The target was an ABM domain-containing protein from Mycobacteriaceae.

Target sequence: MRRAAVVQYHTSADSAGHNRNLIEEVLIELAARDPGGLDYQVFQFEDGTGFLHLAVFDGTADPFADCAADREFHRELEQRLATPPIISRAMLIGAYFGRNR

Starting nanobody sequence: EVQLVESGGGLVQAGGSLRLSCAASGFTFSSSYMGWYRQAPGKQRVVVASIQSNGKIYYANSVKGRFTISRDNAKNTVYLQMNSLKPEDTAVYYCARIVASPGDGWGSWGQGTQVTVSS

Predicted complex (target, then binder):
Amino acid sequence: MRRAAVVQYHTSADSAGHNRNLIEEVLIELAARDPGGLDYQVFQFEDGTGFLHLAVFDGTADPFADCAADREFHRELEQRLATPPIISRAMLIGAYFGRNR
Amino acid sequence: EVQLVESGGGLVQAGGSLRLSCAASGFTFSSSYMGWYRQAPGKQRVVVASIQSNGKIYYANSVKGRFTISRDNAKNTVYLQMNSLKPEDTAVYYCARIVASPGDGWGSWGQGTQVTVSS
């Protein structure tokens, strides 16, 4: 089974847009580097301030280690957070990706 | 690269006190969001207390008024003073650099220090 991590938090309302933009830059950099070994999804909840990061890894490598955008995402993180993040370790037990044709 | 070393755990009777310390290295401590988490047997690791680089503090409701978090930027150390300890405080306590993405090496935790509170 592939190991996973789930990170959940809320930002302040004033920081939510900026937080989303910083996450988008992380996703752009990962797509450009294309390191592999990672399925990474980030969700913004309908309340506008809730965020959930879901990462599933194929090995022990850390695809974020050389990610400048991830460092920028973290640089002023504490100023954006309403509460400390909840971090959960998990194992992927299955997935279904049903797409319309 | 990032190292977090907890100390100060042990066995203590209910009503007693312990002081945990966490020595940090491998990152800029003075600008980092630091925290203490704990994990009881069979449960998820949960936040106990956190302290921002500017000194702003958060406590979980279960420890508010009994635990005090502090930091010493000159020593790259974060502390947790635990008073009025209860059996339900029994857990492994982990120091962490608080992050909000899965990056920064999933092992940004120390090995933990066991705290056992007997009745």
């Amino acid at each position: 089974m592939r190991r996973a991590a789930v990170v959940q938090y809320h930002t302040s309302a004033d920081s939510a847009g900026h937080n989303r933009n910083l996450i988008e830059e992380v996703l752009i950099e990962l797509a450009a580097r294309d390191p592999g070994g990672l399925d990474y999804q980030v969700f913004q909840f309908e309340d506008g301030t809730g965020f959930l990061h879901l990462a599933v890894f194929d090995g022990t490598a850390d695809p974020f280690a050389d990610c400048a955008a991830d460092r920028e995402f973290h640089r002023e993180l504490e100023q954006r957070l309403a509460t400390p993040p909840i971090i959960s370790r998990a194992m992927l037990i299955g997935a279904y990706f049903g797409r319309n044709r | 690269e990032v190292q977090l070393v907890e100390s100060g755990g042990g066995l203590v009777q209910a009503g007693g006190s312990l002081r945990l310390s966490c020595a940090a290295s491998g990152f800029t401590f003075s600008s980092s969001y630091m925290g203490w988490y704990r994990q009881a047997p069979g449960k998820q690791r949960v936040v106990v207390a956190s302290i921002q680089s500017n000194g702003k503090i958060y406590y979980a409701n279960s420890v508010k008024g009994r635990f005090t978090i502090s930091r010493d930027n000159a020593k790259n150390t974060v502390y947790l003073q635990m008073n009025s300890l209860k059996p339900e405080d029994t857990a492994v306590y982990y120091c962490a650099r608080i992050v909000a993405s899965p990056g920064d090496g999933w092992g940004s935790w120390g090995q933990g220090t066991q705290v056992t509170v007997s009745s």

All structures and outcomes described here were predicted by computation, not measured.

In round 1, Tyr58Trp in CDR2 with Asp104Ser and Trp106Tyr in CDR3 gave a binder predicted to bind much like its parent, the best design so far. Trp58 still rested on target Pro84, and Ser104 only grazed target Asp62, as the aspartate had. Tyr106 gave up the packing on target Ala5, and framework contacts with target Pro85 and Ile87 disappeared, at little apparent net cost. The parent was kept.

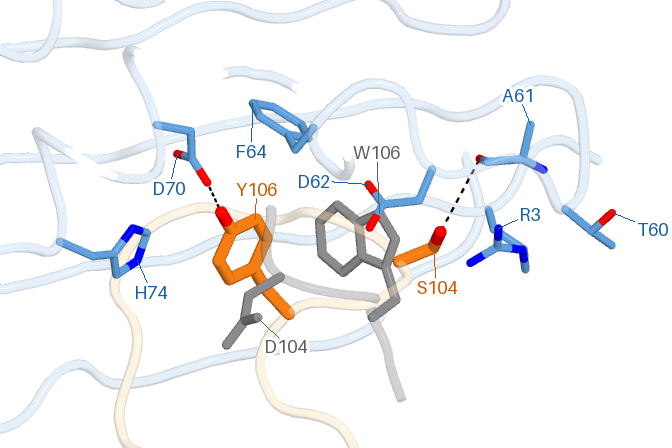
Trp106Tyr and Asp104Ser near target Arg3, Asp62 and Phe64, with the old binder overlaid on the new pose (old side chains gray, new ones orange, target residues blue). These views use one predicted model apiece and draw its polar contacts as dashes; the description keeps to bonds found in a majority of the models.

Round 2 introduced Ala100Val and Ser101Trp in CDR3, with essentially no change in predicted binding. Valine retained alanine's contacts with target Tyr9, Phe73 and Leu77 and also reached Val7 and His53. Trp101 traded serine's hydrogen bonds to target Asp70 and His74 for packing, while binder Pro102 lost target Tyr40 and Phe64. Gains and losses may have cancelled, and neither substitution was retained.

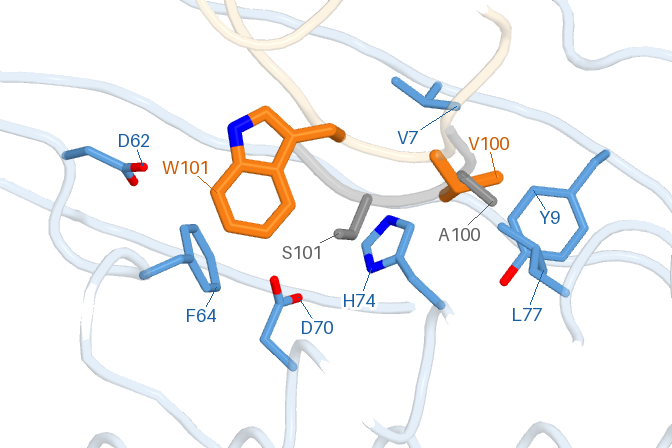
Ala100Val and Ser101Trp beside target Val7, Tyr9, Asp70 and His74.

In round 3, Ala100Leu was predicted to be highly detrimental and was discarded. Alanine had fitted against target Tyr9, Phe73 and Leu77. The leucine variant could not be placed reliably, so its contacts offered no explanation.

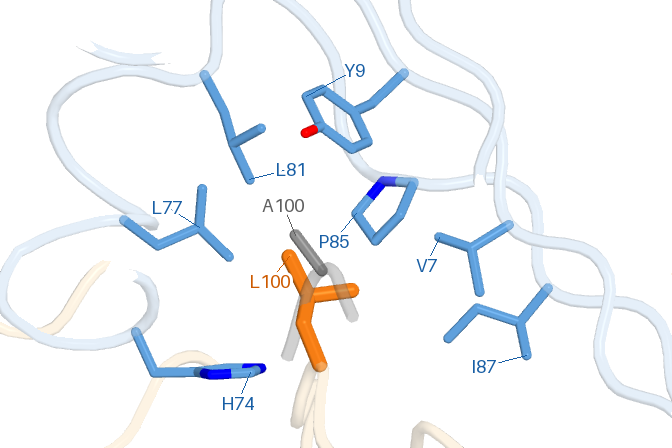
Ala100Leu with target Tyr9, His74 and Leu77.

Taken alone in round 4, Tyr33Arg in CDR1 was expected to bind far less tightly than the parent. Tyrosine had lain against target Glu78 and Leu81. Although arginine can pair with glutamate, no dependable pose emerged, and the parent stood.

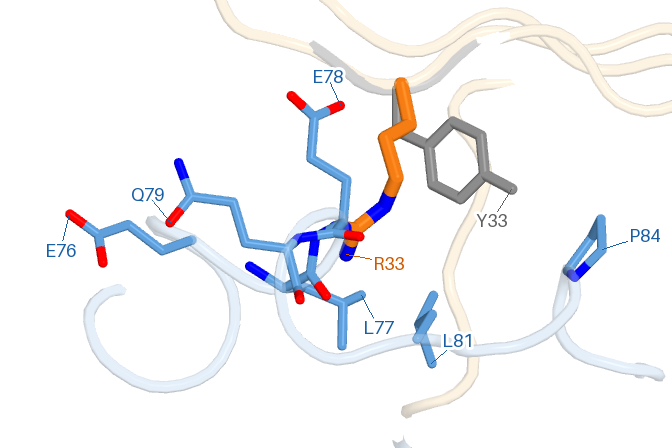
Tyr33Arg overlaid on the earlier pose, near target Glu78 and Leu81.

Once round 5 placed Asp104Asn and Trp106Gly in CDR3, predicted affinity was higher. Asn104 made a backbone hydrogen bond to target Asp62, which aspartate had hardly reached. Gly106 surrendered the packing on target Ala5 and merely brushed Ile87. Removing a negative charge near Asp62 may have helped, as may a more flexible loop, but the effects were not separated. This variant became the parent.

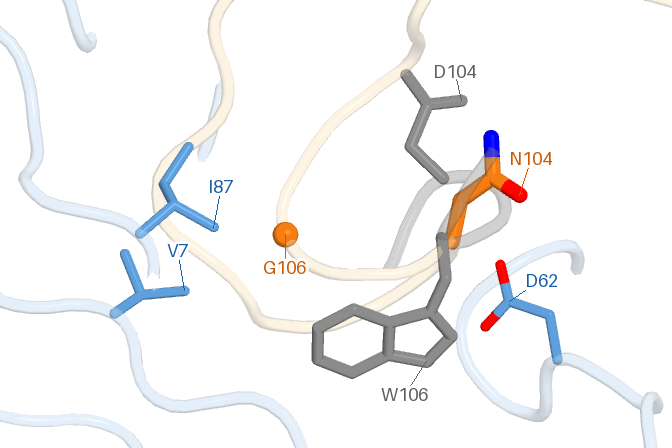
Asp104Asn and Trp106Gly near target Asp62 and Ile87, with the old binder overlaid on the new pose.

With Tyr33Thr in round 6, the binder was predicted to bind far more loosely. Threonine lost the ring's packing on target Glu78 and Leu81, and binder Gln52 lost its hydrogen bond to the Glu78 backbone. The short side chain apparently could not cover this surface, and it was rejected.

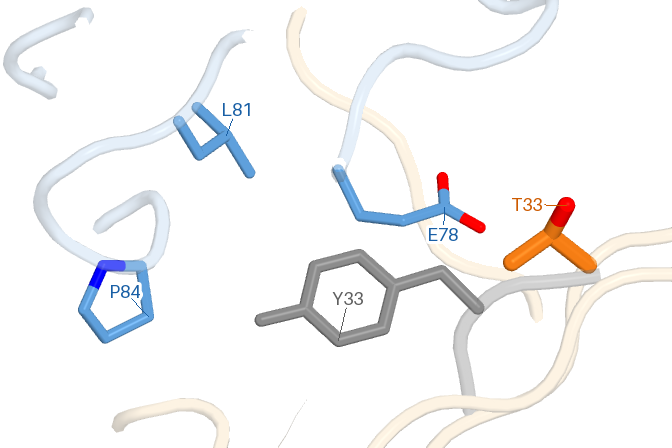
Tyr33Thr beside target Glu78, Leu81 and Pro84.

Round 7 tested Tyr58Trp by itself, and the computed result was no appreciable change in binding. Either aromatic ring covered target Pro84, and the larger one found no new partner. Tyrosine stayed.

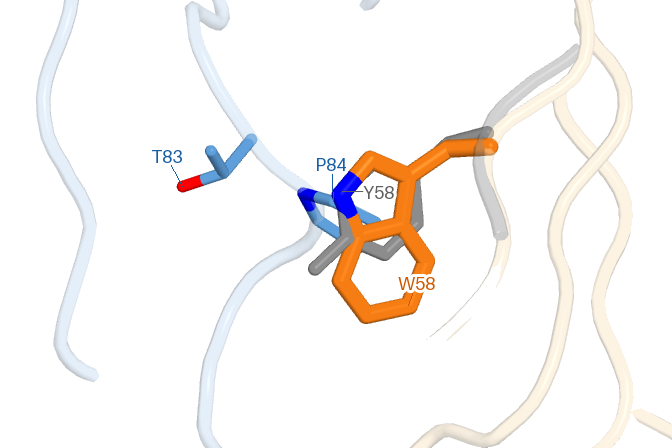
Tyr58Trp beside target Thr83 and Pro84.

In round 8, Gly103Val and Gly105Pro in CDR3 were predicted to be detrimental. Val103 remained as marginal a contact as glycine, while Pro105 gained packing on target Arg3. The contacts did not explain the decline, though replacing two glycines may have constrained the loop. Both were dropped.

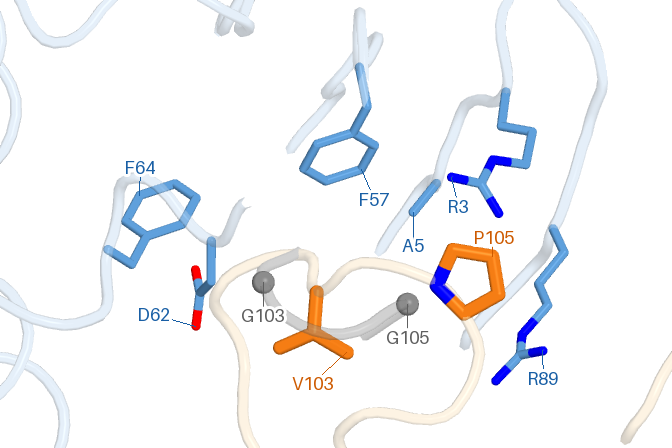
Gly103Val and Gly105Pro near target Arg3, Ala5 and Phe57.

The round 9 variant, with Ser53Thr and Tyr58Leu in CDR2 and Val99Phe in CDR3, was expected to bind less tightly. The three positions kept their respective target partners, Glu78, Pro84 and His74, and threonine even added packing on Glu78. The cause of the loss was therefore unclear, and the parent remained.

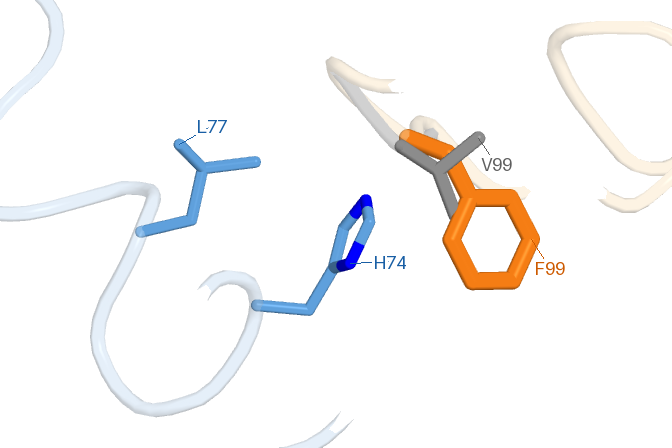
Val99Phe beside target His74 and Leu77.

Once round 10 combined Ser32Tyr in CDR1 with Tyr58Leu and the CDR3 substitution Pro102Glu, predicted affinity was far lower. Proline had nestled among target Tyr40, His53, Ala55 and Phe64, where burying a carboxylate would plausibly be costly. Without a reliable pose, however, no single substitution could be blamed. All were discarded.

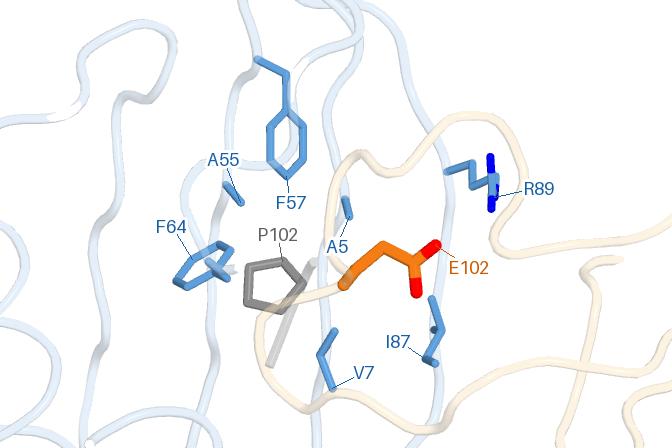
Pro102Glu with target Ala55, Phe57 and Phe64.

With Tyr58Trp, Ala100Leu and Gly106Ser in round 11, the binder was modelled as binding more loosely. Leucine added target Leu81 and Pro85 to alanine's contacts, Trp58 stayed on target Pro84, and Ser106 had no persistent partner. Because Tyr58Trp alone had been neutral, suspicion fell on the CDR3 pair, despite the extra packing. The parent was kept.

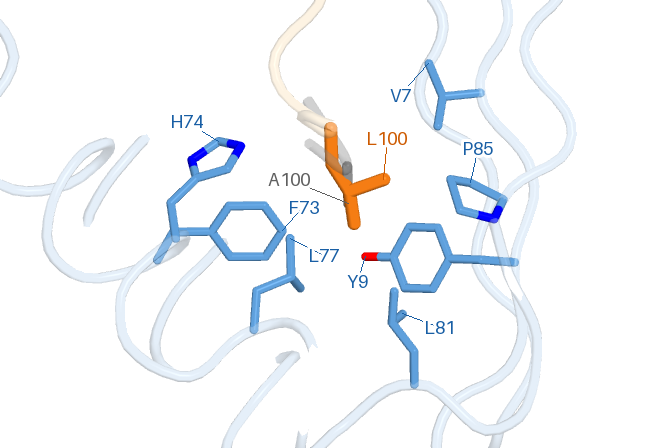
Ala100Leu among target Tyr9, Phe73, Leu77, Leu81 and Pro85.

Round 12 brought Ala100Leu, Gly103Val and Gly107Tyr together in CDR3, and the result was a predicted improvement in binding. The binder shifted, and Leu100 left target Tyr9 and Phe73 to lie against Leu77, Glu78 and Pro85. Val103 now packed against target Phe57 and Asp62 and made a backbone hydrogen bond to Arg89. Where glycine had lacked a steady partner, Tyr107 hydrogen-bonded to the backbone of target Pro85 and Ile87 and leaned on Ile87.

The shift also moved binder Arg45 away from the like charge of target Arg89, but cost hydrogen bonds from binder Tyr37 and Ser53. Leu100 and Val103 had each appeared in poorer variants, so their value probably depended on their neighbors and the new pose. All three substitutions entered the parent.

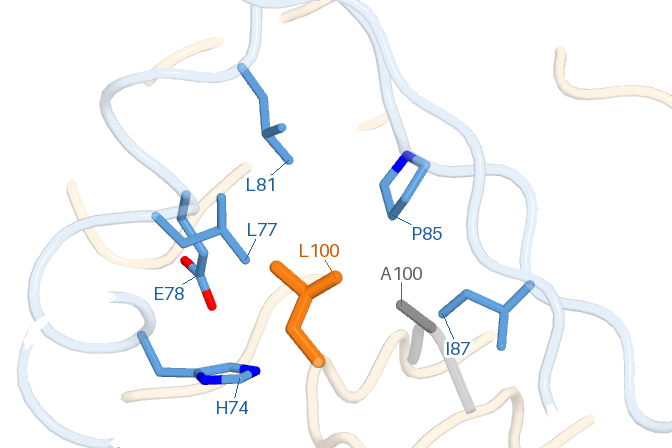
Ala100Leu near target Leu77, Glu78 and Pro85, with the old binder overlaid on the new pose.

In round 13, Ser50Ala and Ser53Thr in CDR2, together with Leu100Arg, were predicted to be highly detrimental. Ala50 kept serine's contact with target Pro84, Thr53 gained hydrogen bonds to target Glu78, and Arg100 formed a salt bridge with that glutamate. Binder Val47, however, lost Pro84. Stripping water from arginine beside the nonpolar target residues Leu77 and Pro85 may have outweighed the new bonds. None was retained.

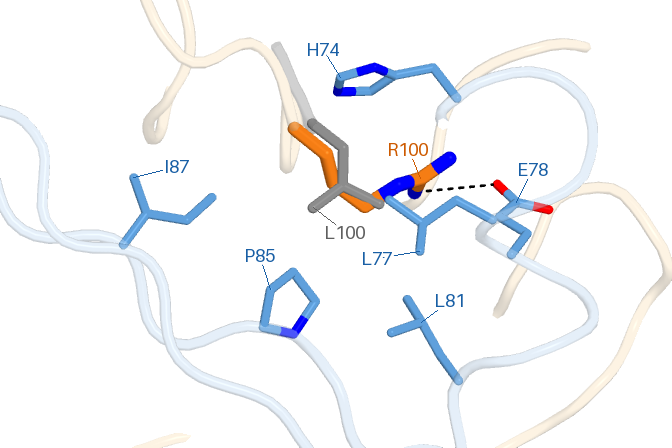
Leu100Arg beside target Leu77, Glu78 and Pro85.

Taken alone again in round 14, Tyr33Thr was expected to bind far less tightly. Tyrosine had by now spanned target Glu78, Pro84 and Pro85, whereas threonine offered a hydrogen bond to Glu78. A polar contact seemed a poor exchange for the broad ring, and tyrosine stayed.

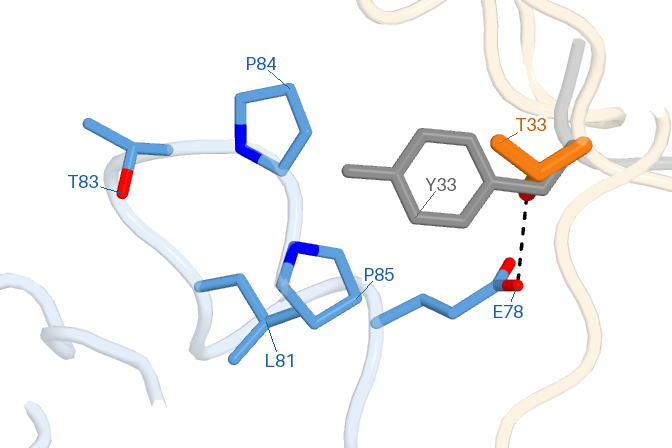
Tyr33Thr beside target Glu78, Pro84 and Pro85.

Once round 15 introduced Pro102Ser, predicted affinity was higher. Proline had rested on target Phe64 and His74. Serine kept the Phe64 contact while adding a hydrogen bond to target Asp70 and a backbone hydrogen bond to His74. Unlike proline, serine has both a hydroxyl and a backbone NH, which probably suited these polar helix residues. Nearby, binder Val103 reached Phe64 and binder Asn104 hydrogen-bonded to target Asp62. This variant became the parent.

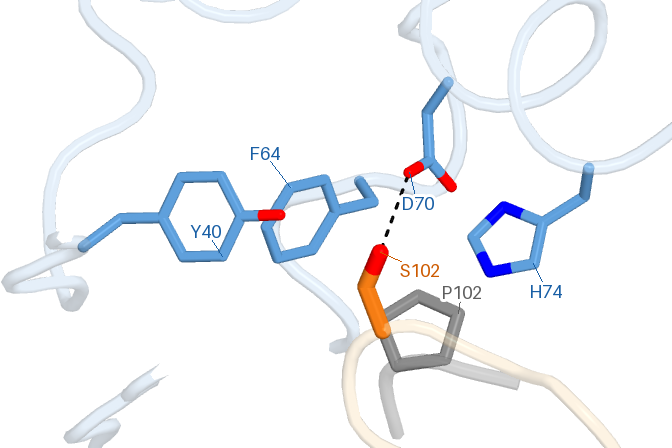
Pro102Ser among target Phe64, Asp70 and His74.

With Ser53Thr in round 16, the binder was predicted to bind about as well as the parent. Threonine hydrogen-bonded to and packed against target Glu78, which serine had only skimmed. These bonds may simply have replaced bonds to water, and serine was kept.

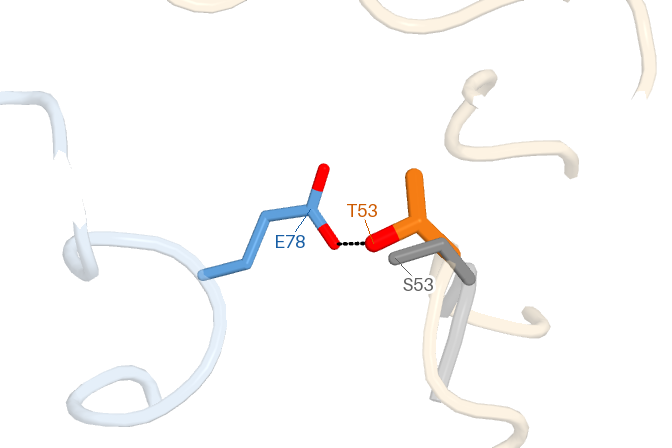
Ser53Thr beside target Glu78.

Round 17 combined Gln52His and Lys56Tyr in CDR2 with Leu100Ile, resulting in a predicted loss of binding. His52 still bonded to target Glu78, though no longer to its backbone. Tyr56 lost lysine's hydrogen bond to the backbone of target Leu81, and Ile100 kept target Leu77 and Pro85 but lost Glu78. Any of these might have mattered, and the set was rejected.

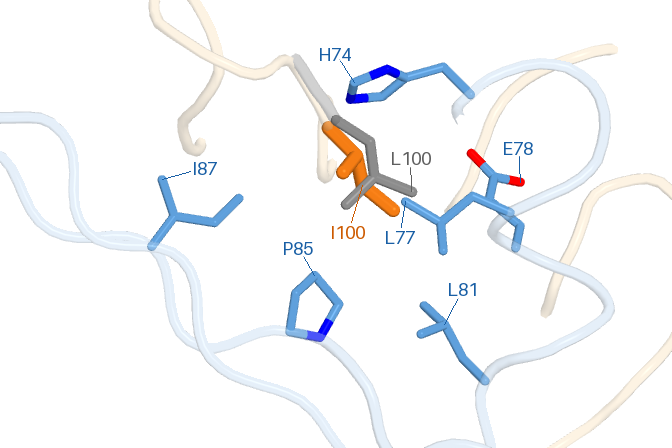
Leu100Ile beside target Leu77, Glu78 and Pro85.

In round 18, Leu100Gln, Val103Met and Gly106Trp were predicted to be strongly detrimental. The binder moved, and Trp106 settled among target residues including Tyr9, Phe73 and Leu77. Meanwhile Gln100 lost leucine's packing, Met103 lost target Pro63, Phe64 and Arg89, and hydrogen bonds from binder Lys56 and Asn104 vanished. The new aromatic contacts apparently could not repay this disruption, and the parent stood.

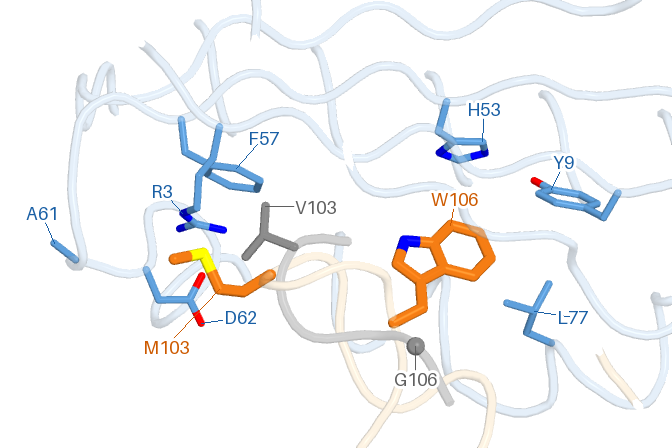
Val103Met and Gly106Trp near target Tyr9, Phe57, Asp62 and Leu77.

The round 19 variant, with Ser53Thr and Asn54Ser in CDR2, was expected to bind about as tightly as the parent. Thr53 again engaged target Glu78, while position 54 exchanged a glancing contact with target Gln79 for one with Glu78. Neither was adopted.

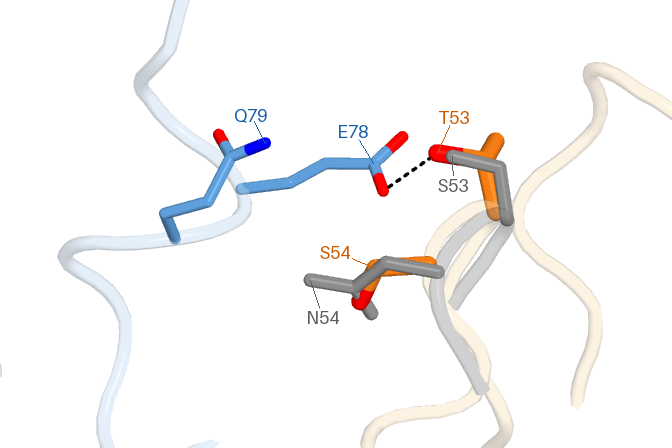
Ser53Thr and Asn54Ser beside target Glu78 and Gln79.

The best design was thus that of round 15, carrying Ala100Leu, Pro102Ser, Gly103Val, Asp104Asn, Trp106Gly and Gly107Tyr. It was predicted to bind far better than the starting nanobody, and its interface was modelled with confidence.

Final sequence: EVQLVESGGGLVQAGGSLRLSCAASGFTFSSSYMGWYRQAPGKQRVVVASIQSNGKIYYANSVKGRFTISRDNAKNTVYLQMNSLKPEDTAVYYCARIVLSSVNGGYSWGQGTQVTVSS

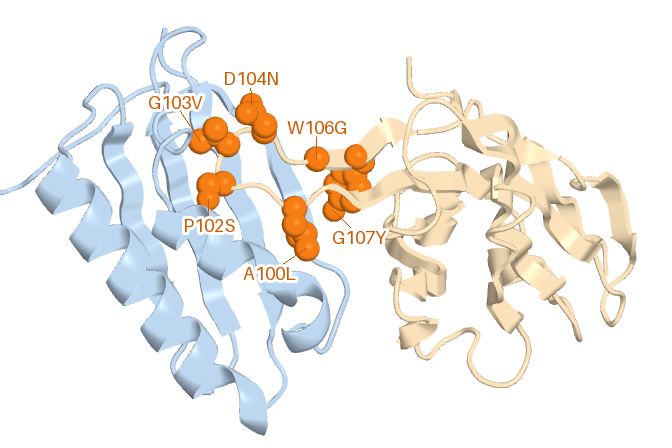
The final complex, with the target pale blue, the binder pale orange and the side chains that differ from the start as orange spheres.

Overall, the predictions favored a binder that covered target Leu77, Glu78, Leu81, Pro84 and Pro85 with aromatic and aliphatic side chains. Binder Tyr33 was the clearest requirement, whereas position 58 accepted either tyrosine or tryptophan. Leucine at 100 was favored only when it arrived with Val103, beside target Phe57, and Tyr107, along target Pro85 and Ile87. Near target Asp70 and Asp62, the preferred design carried small, neutral hydrogen-bonding residues, Ser102 and Asn104, with glycine at 106. Of these, only the serine's benefit was isolated.

The predictions argued against threonine or arginine at binder position 33. Less directly, because other substitutions came with them, they also disfavored arginine or glutamine at 100, glutamate at 102 and proline at 105. Extra bonds from binder position 53 to target Glu78 brought no computed gain, so added contacts alone were a poor guide to a better design.